Client: How does a minibinder grip a surface where greasy side chains lie among lysines, arginines and acids? That is the problem at this site on bacterial methylmalonyl-CoA epimerase.

The target is: MFKGIDHVSIAVENLEEAVALYVERFGACIKHREFIEKDGVEVATVDIGGMCIELVEGKRSDSPIRKFVEKRGPGIHHIAFEVDDIEAALASLEAASIQLIDKKPRAGKEGSLVAFVHPASTQKILYEIVQKNPTAR

The starting binder is: GNAVATEEEKARARELLRESYAFTEEQAERAVKNHPDVAKALAQVPDKIAKIGDGRFVLGAIIDLLEDVLENDDPKELYEFLANYLKN

Consultant: It has to cover nonpolar surface while leaving charged groups a partner or access to water. All structures and binding effects here are computed, not measured.

Client: For the first step, is Ala22Gly/Ile52Tyr worth it?

Consultant: Probably, yes. A gain in binding is predicted. Binder loop residue 22 goes from resting on target His118 to grazing it and Gln99. Tyr52 lies against target Lys38, as isoleucine did, and binder Tyr85 now meets that lysine too, adding a backbone hydrogen bond. Neither change can take sole credit, and both enter the running best.

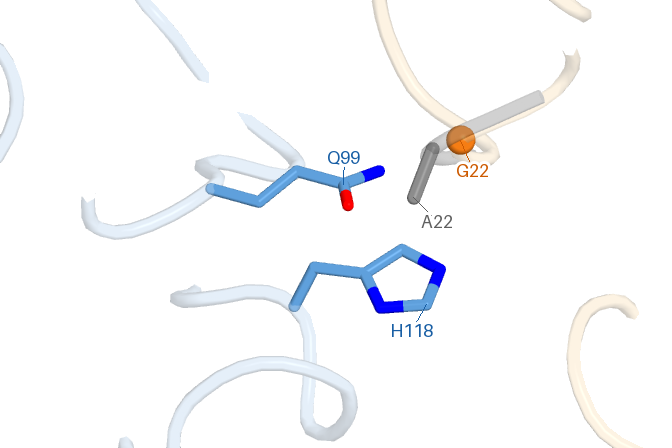
Ala22Gly near target Gln99 and His118, with the old side chain gray, the new one orange and target residues blue. In every panel, a dashed line is a polar contact in that particular model; only those that persist from model to model count as bonds in the text.

Client: How is binding affected by Lys48His/Arg56Lys?

Consultant: Very negatively, in the prediction. His48 removes a like-charge pairing with target Lys38, and Lys56 keeps arginine's salt bridge to target Glu54 and its packing against His78 and Phe116. Those contacts don't explain the loss, though elsewhere binder Ser20 loses its hydrogen bond to the target's Ile101 backbone.

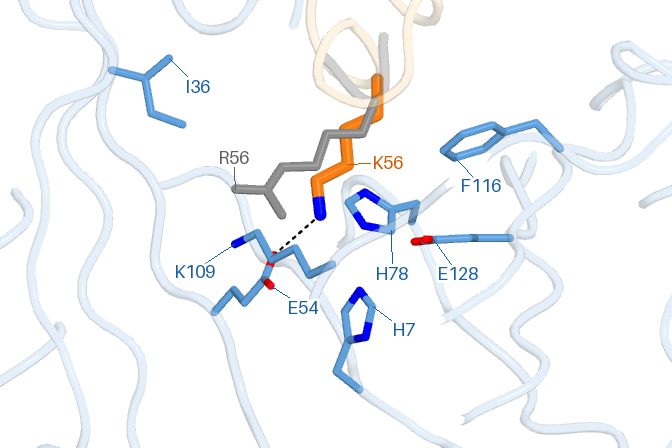
Arg56Lys among target Glu54, His78, Lys109 and Phe116.

Client: Gly60Met: good idea or bad?

Consultant: Good idea; predicted affinity rises. Glycine, in the binder's fourth helix, only brushes target Leu126. Methionine reaches Phe68, Arg72, Pro119 and Leu126, so its flexible, nonpolar chain probably fills a vacant hollow. Neighbouring binder residues gain contacts too, and Met60 joins the running best.

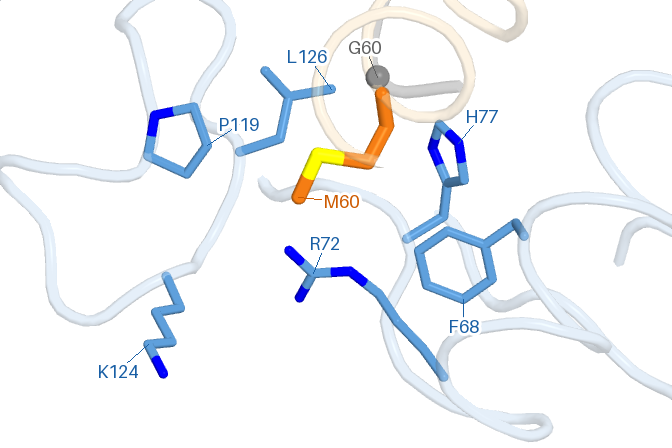
Gly60Met with target Phe68, Arg72, Pro119 and Leu126.

Client: What is the net effect of Asp54Pro/Val58Leu on the running best?

Consultant: A large predicted loss. Proline keeps aspartate's backbone hydrogen bond to target Arg106, but leucine only skims target Pro64, where valine sat snugly. Binder Glu19 and Ser20 also lose their partners, suggesting a shifted pose that either change could cause.

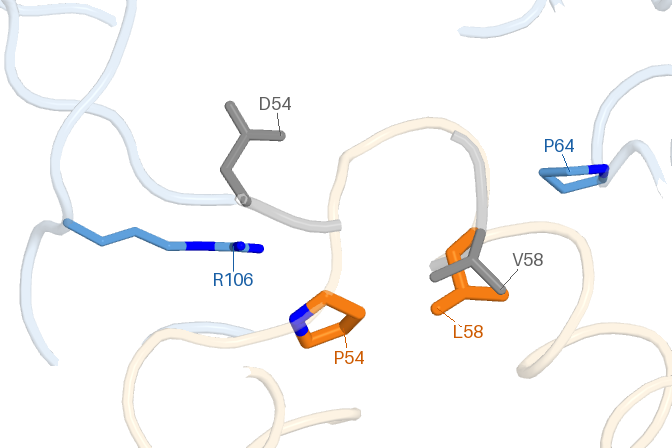
Asp54Pro/Val58Leu near target Pro64 and Arg106, with the old binder laid onto the new pose.

Client: Does Tyr52His/Leu59Ala make it bind better?

Consultant: No, it is predicted to bind far worse. Histidine still leans on target Lys38. Leu59 spans target Ile101 and Phe116, whereas alanine reaches only Ile101. Lost hydrophobic cover is a plausible cause, although this step doesn't separate the changes.

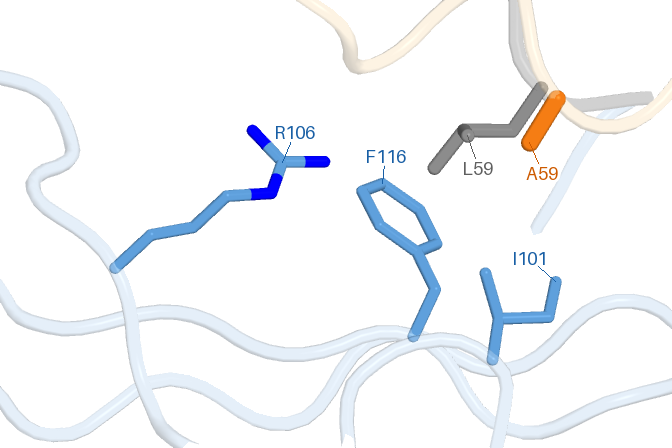
Leu59Ala beside target Ile101, Arg106 and Phe116.

Client: I'm thinking about Asn84Tyr. Worth it?

Consultant: Probably not; binding is predicted to fall sharply. In the binder's fifth helix, tyrosine retains asparagine's contact with target Asp62 and adds a hydrogen bond to target Arg60. The contacts leave this loss unexplained.

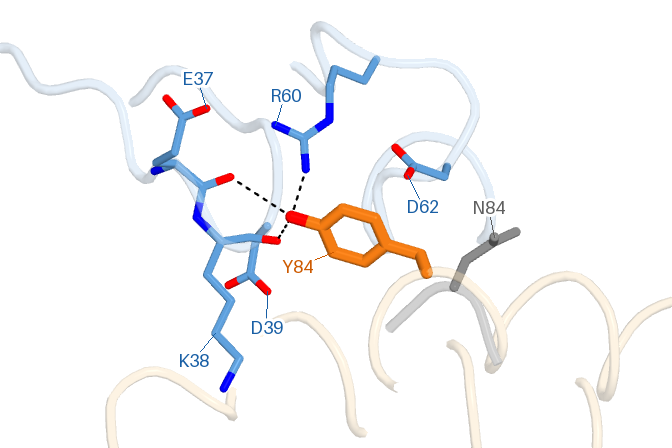
Asn84Tyr near target Lys38, Arg60 and Asp62.

Client: How does Glu19Gln affect binding?

Consultant: Negatively, by the prediction. Glu19, in the binder's first helix, forms a salt bridge with target Lys103. Glutamine still touches the lysine and hydrogen-bonds to it, but is neutral, so the charge itself seems useful.

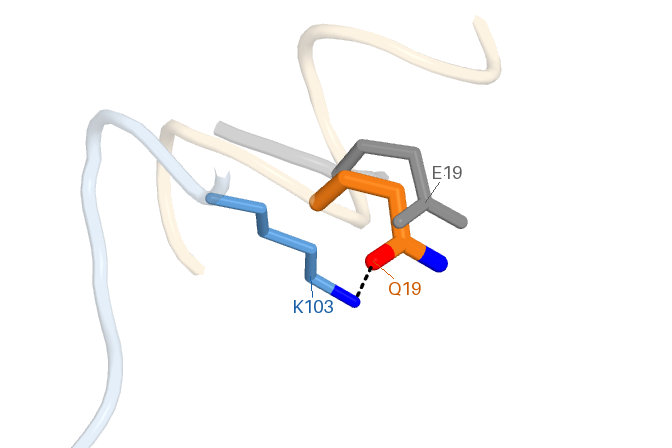
Glu19Gln beside target Lys103.

Client: Is Asp54Ile/Asn88Arg a good idea or a bad one?

Consultant: Bad; modelled binding drops steeply. Ile54 gives up the loop's backbone hydrogen bond to target Arg106. At the binder's tip, where asparagine grazed target Lys38, arginine pairs with target Asp62 but also approaches the positive Arg60. Either change might be responsible.

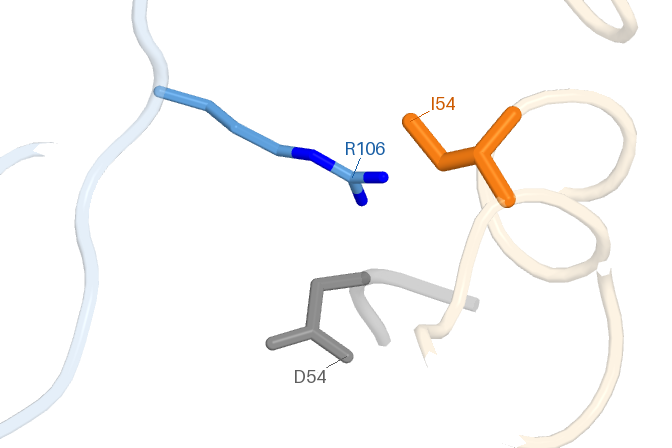
Asp54Ile near target Arg106, with the old binder laid onto the new pose.

Client: What is the net effect of Tyr52Lys?

Consultant: A large loss in computed binding. Tyrosine, in the binder's third helix, lies against target Lys38, while lysine hardly reaches it. An aromatic ring can cover a lysine's hydrocarbon stem, whereas another positive charge is probably repelled.

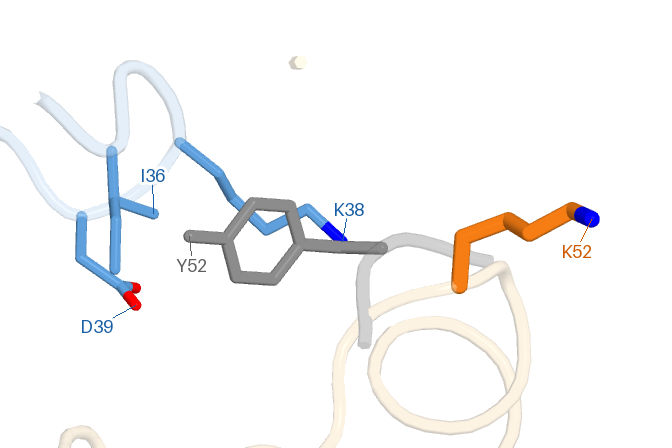
Tyr52Lys near target Ile36, Lys38 and Asp39.

Client: Does Phe81Gly improve binding?

Consultant: No, the prediction is far worse. Phe81 rests on target Pro64 and Lys67. Glycine removes that ring and may loosen the binder's fifth helix, but the variant cannot be placed reliably, so its contacts are unknown.

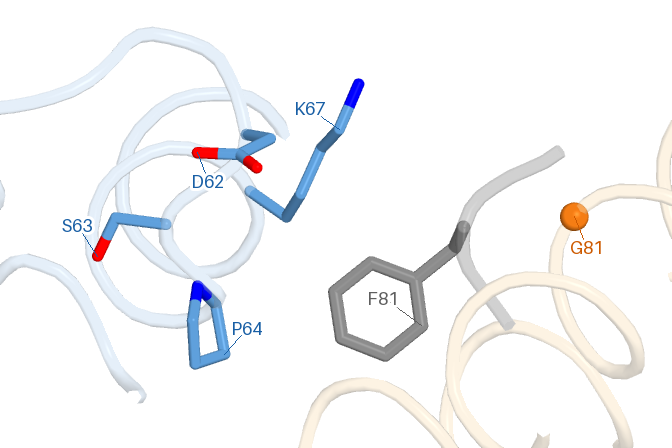
Phe81Gly near target Pro64 and Lys67.

Client: Would Gly55Tyr be worthwhile?

Consultant: Probably not; a large fall in binding is expected. Gly55 sits in the binder's loop, just touching target Arg106, and no dependable arrangement emerges with tyrosine. The loop may need glycine's small size or its unusual backbone angles.

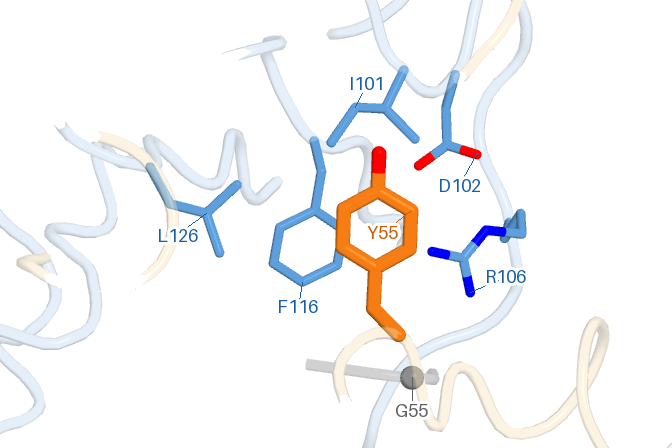
Gly55Tyr laid onto the earlier design's pose, near target Ile101, Arg106 and Phe116.

Client: How is binding affected by Ala43Val/Leu59Tyr?

Consultant: It isn't, really, in the prediction. Binder residue 43 has no lasting target contact either way. Tyr59 preserves leucine's packing against target Ile101 and Phe116 and adds a hydrogen bond to Asp102. A larger residue seems tolerated when it covers the same patch, but the running best keeps Ala43 and Leu59.

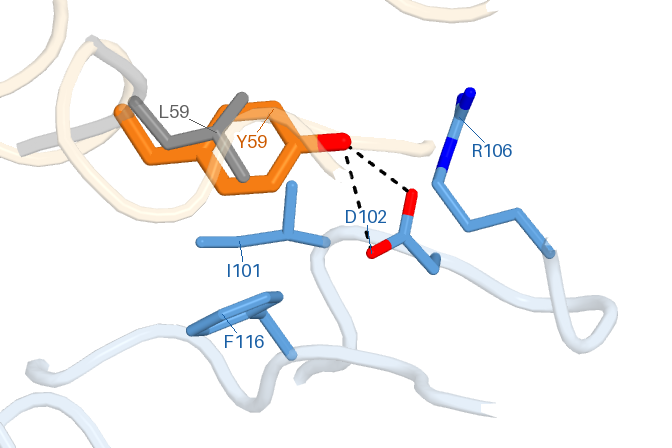
Leu59Tyr with target Ile101, Asp102 and Phe116.

Client: Asp68Ile: good or bad for binding?

Consultant: Bad; predicted binding drops. Aspartate, in the binder's fourth helix, forms a salt bridge with target Lys71. Isoleucine only grazes that lysine, which apparently doesn't repay the lost attraction.

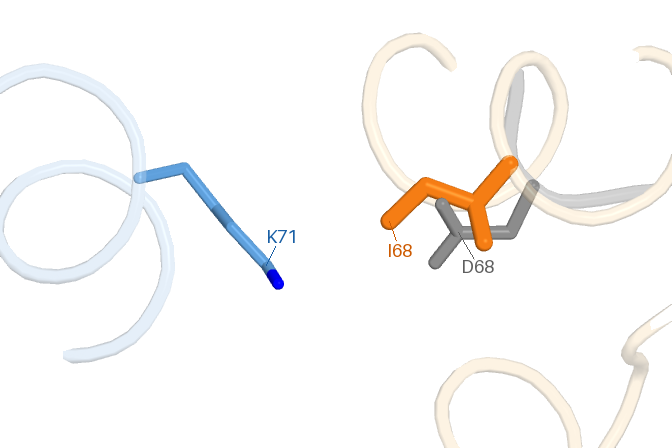
Asp68Ile beside target Lys71.

Client: What does Gly53Glu/Ile63His do on balance?

Consultant: It brings a large predicted loss. Binder Gly53 skims target Arg106, and Ile63 nestles against target Ile101, His118 and Pro119. The variant has no trustworthy placement, so a disturbed loop and a poorer hydrophobic fit are both only guesses.

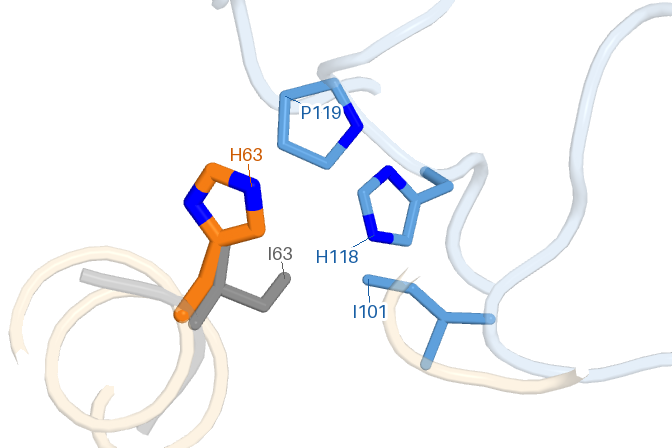
Ile63His near target Ile101, His118 and Pro119.

Client: Does Lys87Pro strengthen binding?

Consultant: No, binding is predicted to be much weaker. Neither residue holds a contact with the target, so there is no direct explanation. Proline may constrain the binder's tail, and farther off, binder Ile63 loses touch with target Ile101.

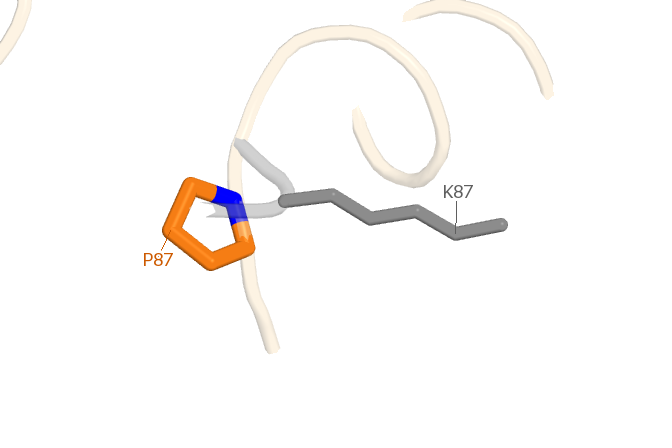
Lys87Pro, with no target residue close enough to be drawn.

Client: Is Lys48Glu/Asp54Gln worth making?

Consultant: Probably not; computed binding falls a long way. Glu48 removes the like charge near target Lys38 but forms no salt bridge. Gln54 loses the backbone hydrogen bond to target Arg106, and binder Ser20 and Leu59 leave target Ile101. The replacements of Asp54 all fare badly, though always alongside another change.

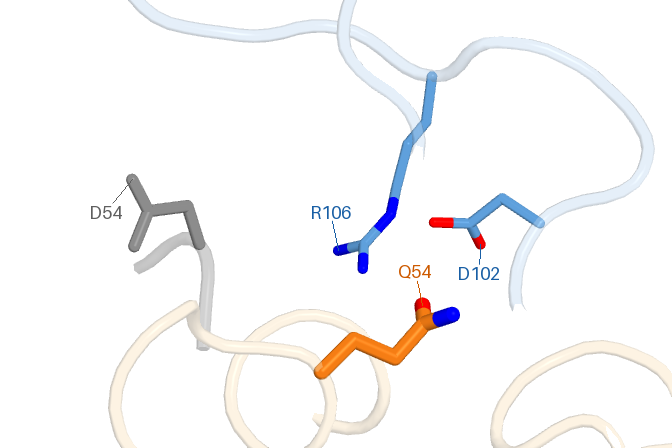
Asp54Gln near target Asp102 and Arg106, with the old binder laid onto the new pose.

Client: How does binding respond to Met60Gln?

Consultant: Very poorly, by the prediction. Glutamine keeps methionine's contacts with target Phe68 and Arg72 but loses Pro119 and Leu126. As the side chains are similar in size, this hollow appears to need nonpolar character as well as reach.

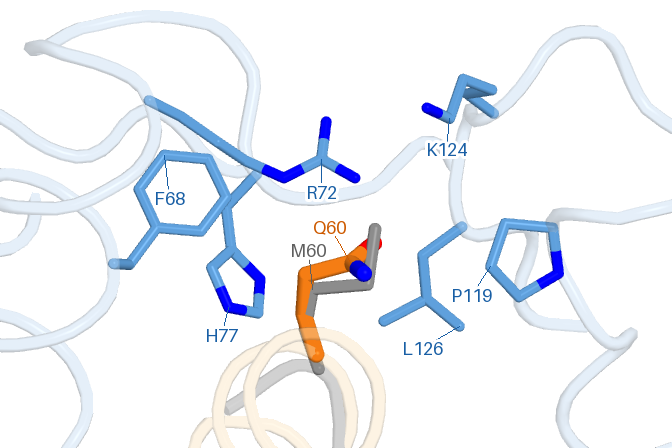
Met60Gln with target Phe68, Arg72, Pro119 and Leu126.

Client: Val58Leu/Ile63Asn: good idea or bad?

Consultant: Bad; expected affinity drops greatly. Leu58 again makes only glancing contact with target Pro64. Asn63 trades isoleucine's packing against target Ile101, His118 and Pro119 for a hydrogen bond to His118. Both changes reduce nonpolar contact, so either could be to blame.

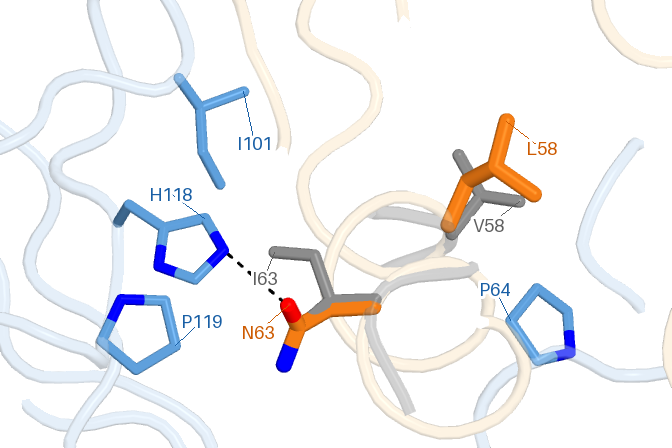
Val58Leu/Ile63Asn with target Pro64, Ile101, His118 and Pro119.

Client: Which design is best overall?

Consultant: The one carrying Ala22Gly/Ile52Tyr/Gly60Met, which is predicted to bind far better than the start, with a confidently modelled interface.

Its sequence is: GNAVATEEEKARARELLRESYGFTEEQAERAVKNHPDVAKALAQVPDKIAKYGDGRFVLMAIIDLLEDVLENDDPKELYEFLANYLKN

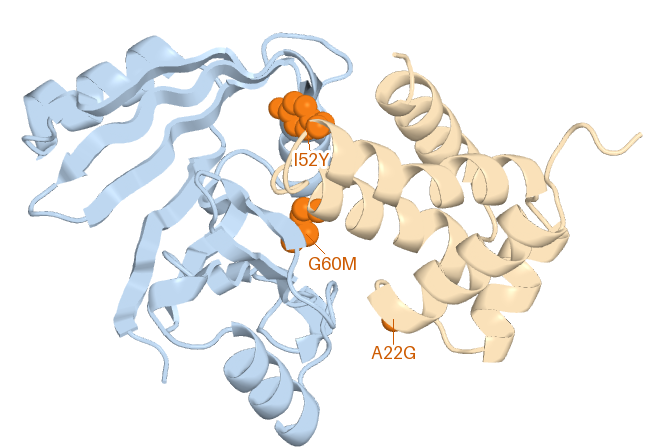
The whole final complex, with the target pale blue, the binder pale orange and side chains that differ from the start as orange spheres.

Client: So what does this target want from a binder?

Consultant: The predictions favor a nonpolar core on the binder's fourth helix. The clearest case is a long, hydrophobic residue at 60, where methionine reaches target Phe68, Pro119 and Leu126. Paired changes suggest keeping Val58, Ile63 and a large residue at 59, either leucine or tyrosine. Aromatic rings extend that core, with Tyr52 on target Lys38 and Phe81 on target Pro64 and Lys67. Binder Phe57 also sits in a broad, mostly nonpolar patch, though no step tests it.

Around the core, they favor acids facing the target's bases: Glu19 for Lys103 and Asp68 for Lys71, with binder Asp64 and Glu77 forming similar, untested pairs. They also favor leaving the binder's loop from Gly53 to Arg56 intact, although only Gly55 is tested alone.

They argue against a polar residue at binder position 60, a positive charge at 52, bulk at 55, tyrosine at 84 and proline at 87. An extra hydrogen bond is no guarantee of better predicted binding, especially when it replaces a salt bridge or close nonpolar packing.